Scientist: The target is a fibronectin type-III domain-containing protein from Bacteroidales, possibly a single domain of it: MTVTLISATVCRPPGPPGTPEIVDFGKDWCTIEFTAPDDDGGCAIMRYRISYRYKGGLWNVWTSKAKLFRVRLVGLLEGKNVQFRVSAINAEGEGEPSKPSEMVLLQ

The starting nanobody, numbered sequentially along its chain, is: DVQLVESGGGLVQAGGSLRLSCAASGFTDDDYASYWGRQAPGKGREWVSGIDGYDGYTAYASSVKGRFTISRDNAKNTLYLQMNNLKPEDTALYYCARPEAISEDIARQYWGQGTQVTVSS

Modelled complex:
């Protein structure tokens, strides 16, 4: 028989990442950059959640597994204004999201 | 190698219901968000509803909120859209979309071919 012990890591969720910047875009894509939070909550940050919103709409999650600080998102809806926000995830969970980026019009 | 196949569309009278399915294959990461969109004849694509891959958070366009419900079954790798109280304005080609990483720093949104929903008055 096997007994598996799962140890709990004691820390708190991270602080917000830096505000993402849309550094390039086209009619259906954006490249964004962001920075890690100043406060990792006492545990290593494992990944980032990137979310986007079209003007007038609600926030949608693009991914919860981002590991790089520069990401290109392809297949966005043409003719829409879009903005992004990012949150960091450590072993204790997801922290507060960043401030949203400025919007850009995809065309 | 990735594929999305929608099904469940058809002709229905106003006030009726339909359940759409989107079967996914070839995707390696189930944490990406998925969404339903639609395109009426002669119009641009419209985002309808999305569901987060990490915690299952859902969001809806205002035009469908309260009538449509998005869900997924990870064991079957299938996304669903329950559409109730359908209106003629809901007539469109409905498609699902899901991103996949194509490199460390690029994710691409993939779409299926869509399933037609036609709501008669």

Colleague: All the structures and binding effects here are computed predictions, not laboratory measurements.

Scientist: What happens with Asp52Phe, in the nanobody's CDR2?

Colleague: The modelled interface deteriorates. Asp52 forms a salt bridge with the target's Arg49 and rests against its Val61. Phenylalanine cannot pair with that positive charge, which may explain the loss, but the variant cannot be placed reliably, so its contacts are unknown. The starting design remains the current lead.

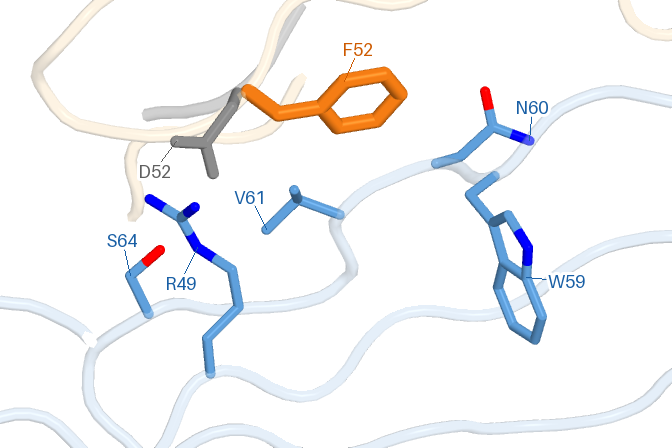
Asp52Phe overlaid on the earlier pose, with the old side chain gray, the new one orange, and target residues including Arg49 and Val61 blue. These views use one predicted model apiece and draw its polar contacts as dashes; some don't hold up in repeat predictions, and the text doesn't count them.

Scientist: And Asp55Tyr, in the same loop?

Colleague: It is predicted to be harmless. Aspartate pairs with the target's Arg49 but sits near its like-charged Glu94. Tyrosine lies against both and hydrogen-bonds to Glu94, perhaps compensating for the lost salt bridge. With no net gain, Asp55 stays.

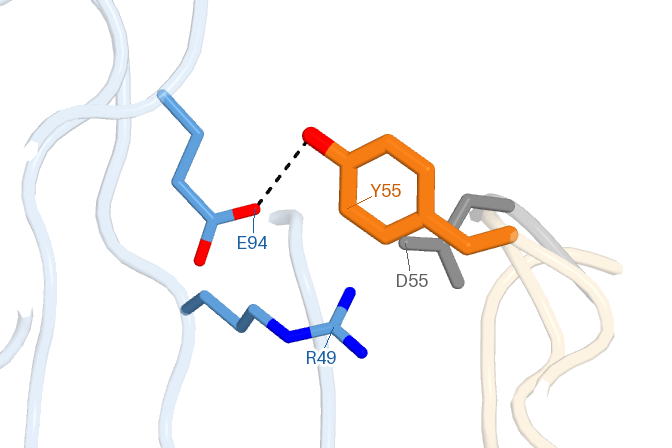
Asp55Tyr beside target Arg49 and Glu94.

Scientist: What does Ala107Val do in CDR3?

Colleague: The modelled interface improves, and this becomes the current lead. Both residues touch the target's Trp62 and form backbone hydrogen bonds with its strand residues Arg72 and Val74. Valine offers more nonpolar surface and generally suits strand pairing, but it gains no new partner, so the contacts leave the cause unsettled.

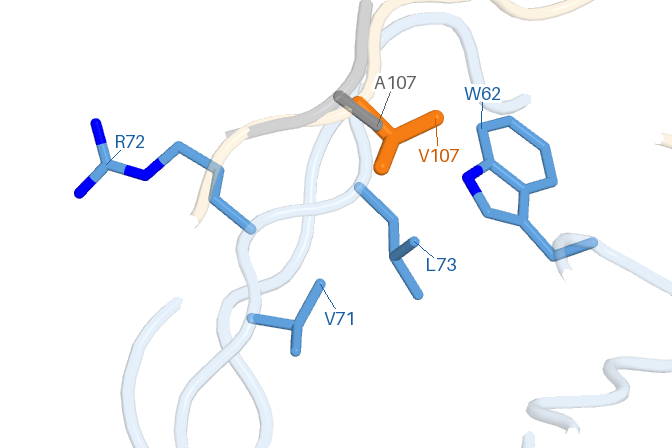
Ala107Val with target Trp62, Arg72 and Leu73.

Scientist: How about its neighbor, Arg108Lys?

Colleague: That mutation is predicted to be tolerated, without benefit, so arginine is retained. Either long, positive residue lies against the target's Val74, suggesting that arginine's particular head group matters little here.

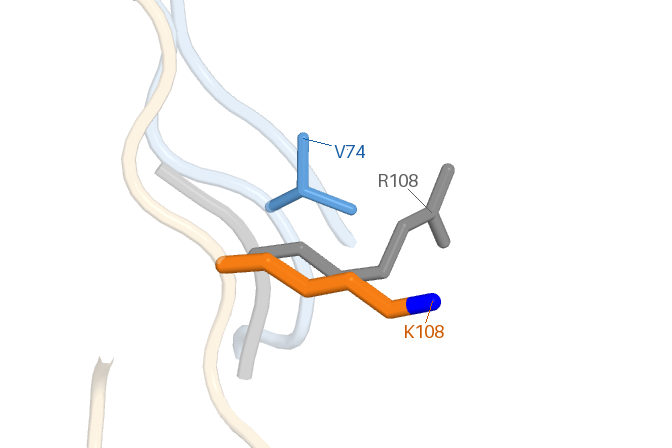
Arg108Lys next to target Val74.

Scientist: And Gln109Phe, further along CDR3?

Colleague: This step is predicted to be advantageous, and Phe109 joins Val107 in the current lead. Glutamine touches the target's Trp62 and Gly75. Phenylalanine keeps Gly75 and the backbone hydrogen bond to target Val74, while trading Trp62 for Tyr52, Leu73 and Leu76. An aromatic ring probably suits that hydrophobic patch better than an amide does. Elsewhere, the binder's Tyr35 and Tyr57 gain contact with target Val61.

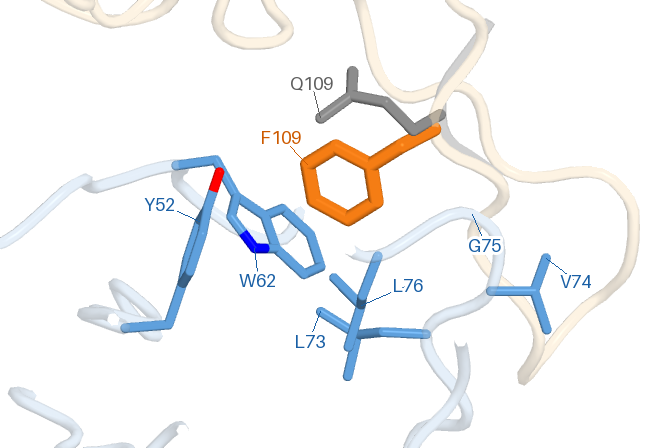
Gln109Phe among target Tyr52, Trp62, Leu73, Gly75 and Leu76.

Scientist: What comes of Pro99Leu, near the start of CDR3?

Colleague: It is predicted to be helpful and is carried forward too. In the preceding design, proline has no consistent contact with the target, whereas leucine reaches its Trp62, plausibly covering part of the ring. The binder's framework Trp47 also settles against target Tyr52 and Tyr54, giving up a hydrogen bond to target Asn60.

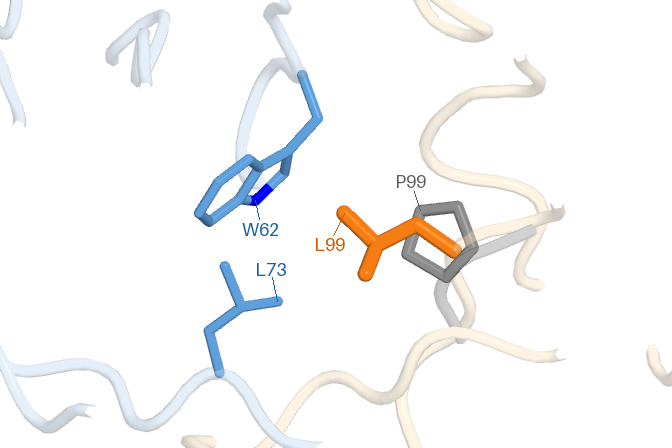
Pro99Leu with target Trp62 and Leu73.

Scientist: From that design, what does Phe109Ser do?

Colleague: The modelled interface deteriorates sharply, so Phe109 stays. Serine preserves the backbone hydrogen bond to the target's Val74 but loses the ring's contacts with Tyr52, Gly75 and Leu76. The binder's Tyr35 also parts from target Tyr52. Backbone pairing apparently cannot substitute for a side chain that covers this patch.

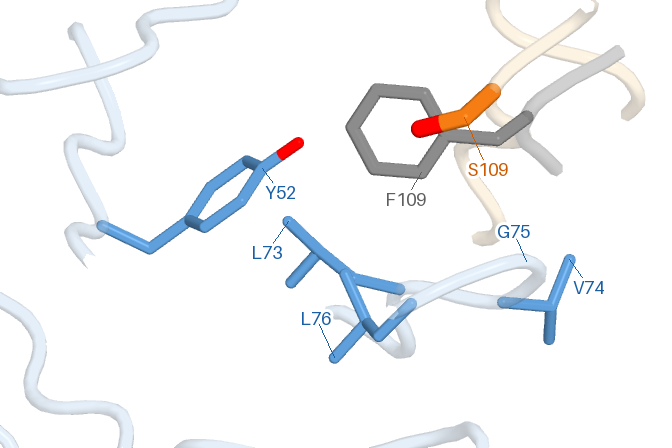
Phe109Ser with target Tyr52, Val74, Gly75 and Leu76.

Scientist: What about Val107Asp?

Colleague: It is predicted to be very damaging and is discarded. In the current lead, valine nestles against the target's Trp62 and Leu73. Aspartate loses both, along with the backbone bond to target Val74, retaining only the one to Arg72. A charge is probably costly among these nonpolar neighbors.

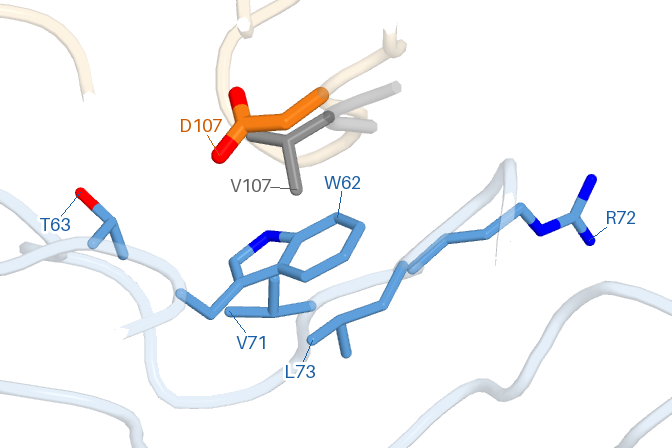
Val107Asp near target Trp62, Arg72 and Leu73.

Scientist: And Leu99Glu?

Colleague: This mutation is predicted to be strongly harmful. Glutamate leaves the target's Trp62, instead hydrogen-bonding to its Thr63 and touching its Lys65. Those new contacts seem a poor exchange for nonpolar packing on the tryptophan, and leucine is kept.

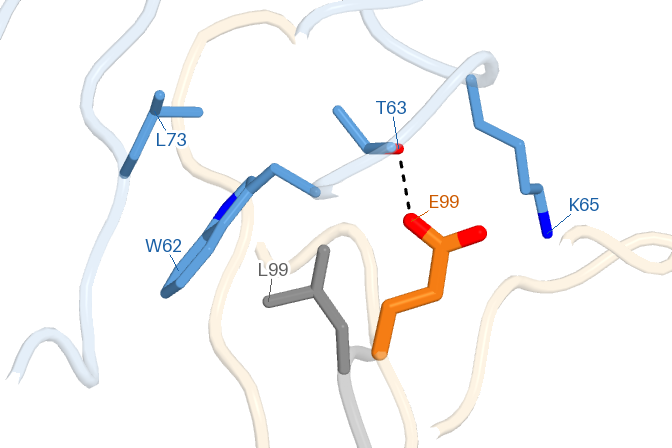
Leu99Glu with target Trp62, Thr63 and Lys65.

Scientist: Back in CDR2, how does Tyr54Phe fare?

Colleague: The modelled interface is essentially unchanged. Either ring sits against the target's Arg47, Thr63 and Ile89, so the hydroxyl looks dispensable. The current lead keeps its tyrosine.

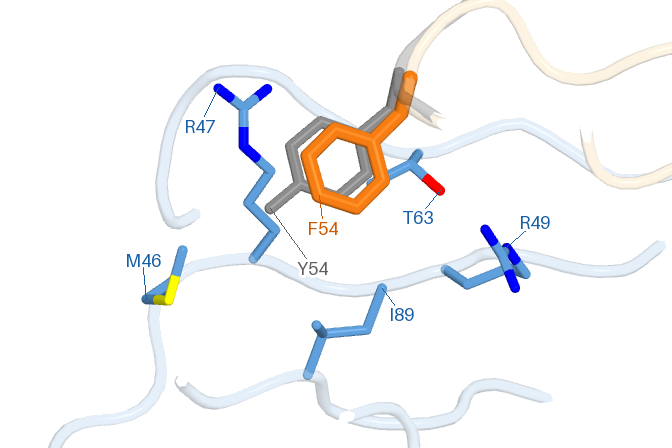
Tyr54Phe beside target Arg47, Thr63 and Ile89.

Scientist: What is the effect of Leu99His?

Colleague: The modelled interface deteriorates greatly, and Leu99 remains. Histidine still meets the target's Trp62, although the binder's Trp47 loses touch with target Tyr52. The contacts hardly explain so large a drop; a flat, polar ring may fit less well than leucine's branched hydrocarbon.

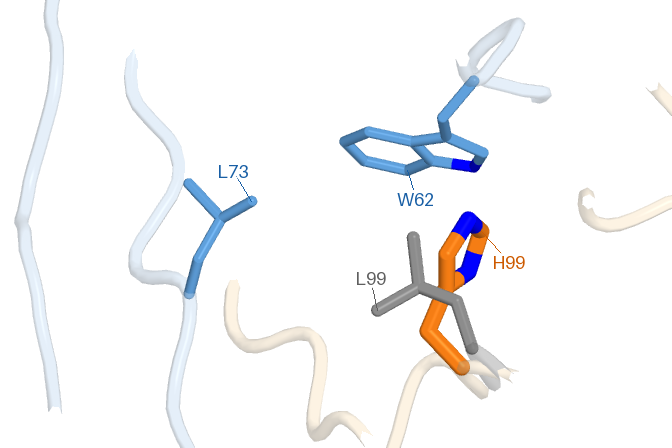
Leu99His near target Trp62 and Leu73.

Scientist: And Val107Thr?

Colleague: That step is predicted to be harmful, though less so than aspartate, and is not adopted. Threonine keeps the backbone bonds to the target's Arg72 and Val74 and still touches Leu73, but loses Trp62. Since it is shaped much like valine, the likely cause is the hydroxyl replacing a methyl group.

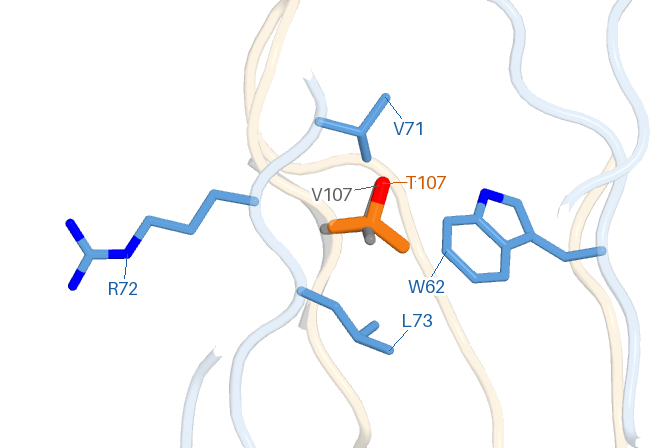
Val107Thr alongside target Trp62, Arg72 and Leu73.

Scientist: What does the reversion Val107Ala do?

Colleague: It is predicted to be tolerated, with little overall difference. Alanine loses the target's Leu73 but keeps Trp62 and the backbone pairing. Meanwhile, the binder's Asp31 gains contacts with target Trp62, Ser64 and Lys65, which may compensate. Valine stays, but its earlier advantage seems to depend on the surrounding design.

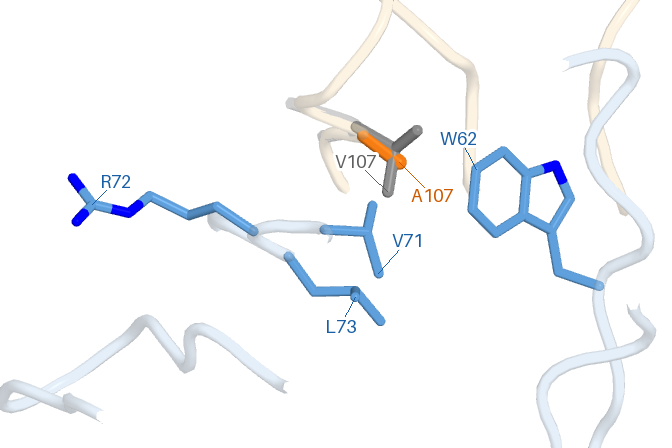
Val107Ala with target Trp62, Arg72 and Leu73.

Scientist: How does Asp52His turn out, in CDR2?

Colleague: It is predicted to be severely damaging, so aspartate is retained. In the current lead, Asp52 pairs with the target's Arg49, hydrogen-bonds to the backbone and side chain of Thr63, and touches Val61 and Trp62. Histidine keeps only Val61. Together with the phenylalanine result, this suggests that the site favors a small, negative side chain.

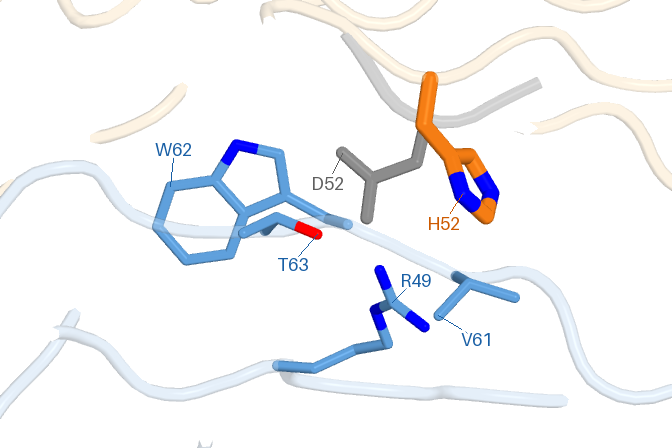
Asp52His among target Arg49, Val61, Trp62 and Thr63.

Scientist: What about Leu99Tyr?

Colleague: The modelled interface deteriorates markedly, and the mutation is dropped. Tyrosine touches the target's Trp62, as leucine does, but the binder's Tyr32, Ala33 and Tyr35 lose their respective contacts with target Lys65, Trp62 and Tyr52. The larger ring may be displacing CDR1.

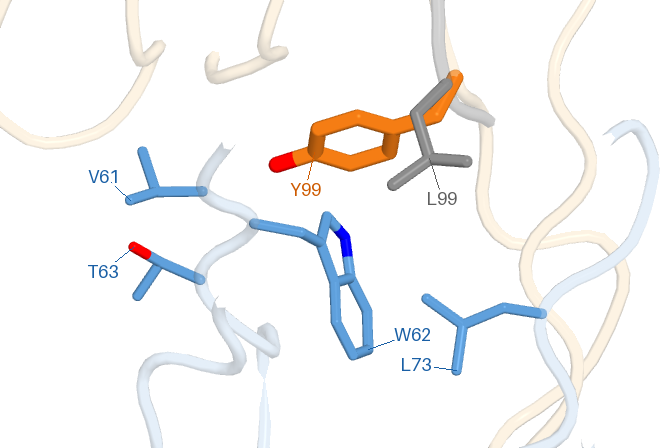
Leu99Tyr with target Val61, Trp62, Thr63 and Leu73.

Scientist: And Asp105Gly, in CDR3?

Colleague: This is predicted to be harmless, but offers no gain, so Asp105 stays. Its link to the target's Arg72 is a hydrogen bond between backbones, which glycine also makes. The side chain appears to contribute little.

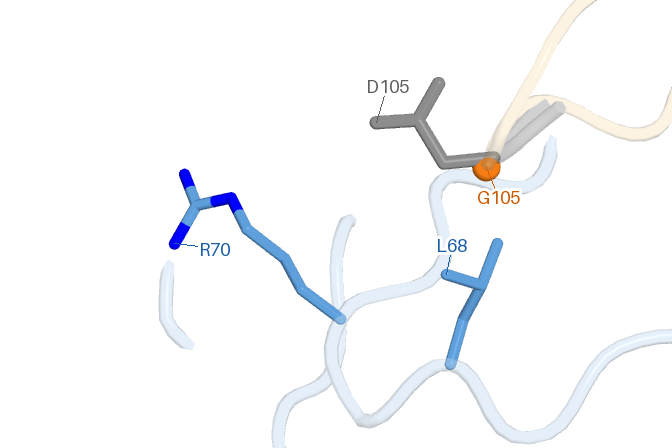
Asp105Gly near target Leu68 and Arg70.

Scientist: Which design comes out best overall?

Colleague: The one combining Ala107Val, Gln109Phe and Pro99Leu. Its interface is confidently modelled and predicted to be far better than the starting one. Its sequence is: DVQLVESGGGLVQAGGSLRLSCAASGFTDDDYASYWGRQAPGKGREWVSGIDGYDGYTAYASSVKGRFTISRDNAKNTLYLQMNNLKPEDTALYYCARLEAISEDIVRFYWGQGTQVTVSS

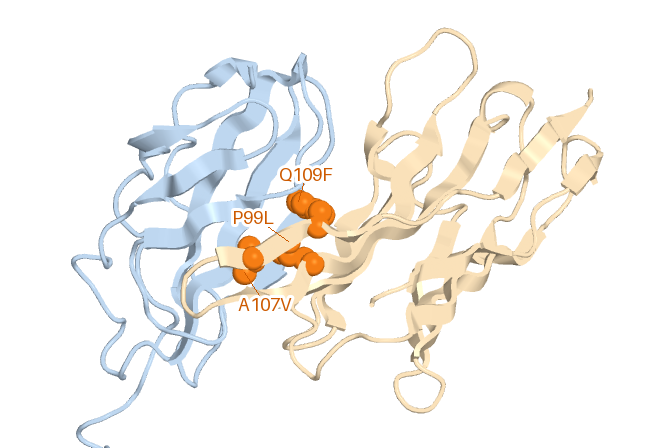
The final complex, with the target pale blue, the binder pale orange, and the side chains of Leu99, Val107 and Phe109 as orange spheres.

Scientist: So what does this target want from a binder?

Colleague: The predictions favor a CDR3 that pairs its backbone with the target's Arg72 and Val74 while covering the adjacent hydrophobic surface. That means phenylalanine at binder position 109 against target Tyr52 and Leu76, leucine at 99 against target Trp62, and a small nonpolar residue, valine or alanine, at 107 against the same tryptophan. In CDR2, they favor aspartate at 52, engaging target Arg49 and Thr63.

Binder positions 54, 55, 105 and 108 look more permissive, though each is judged on a single substitution. The predictions argue against serine at 109, polar or charged residues at 107, charged or aromatic residues at 99, and aromatic rings in place of Asp52.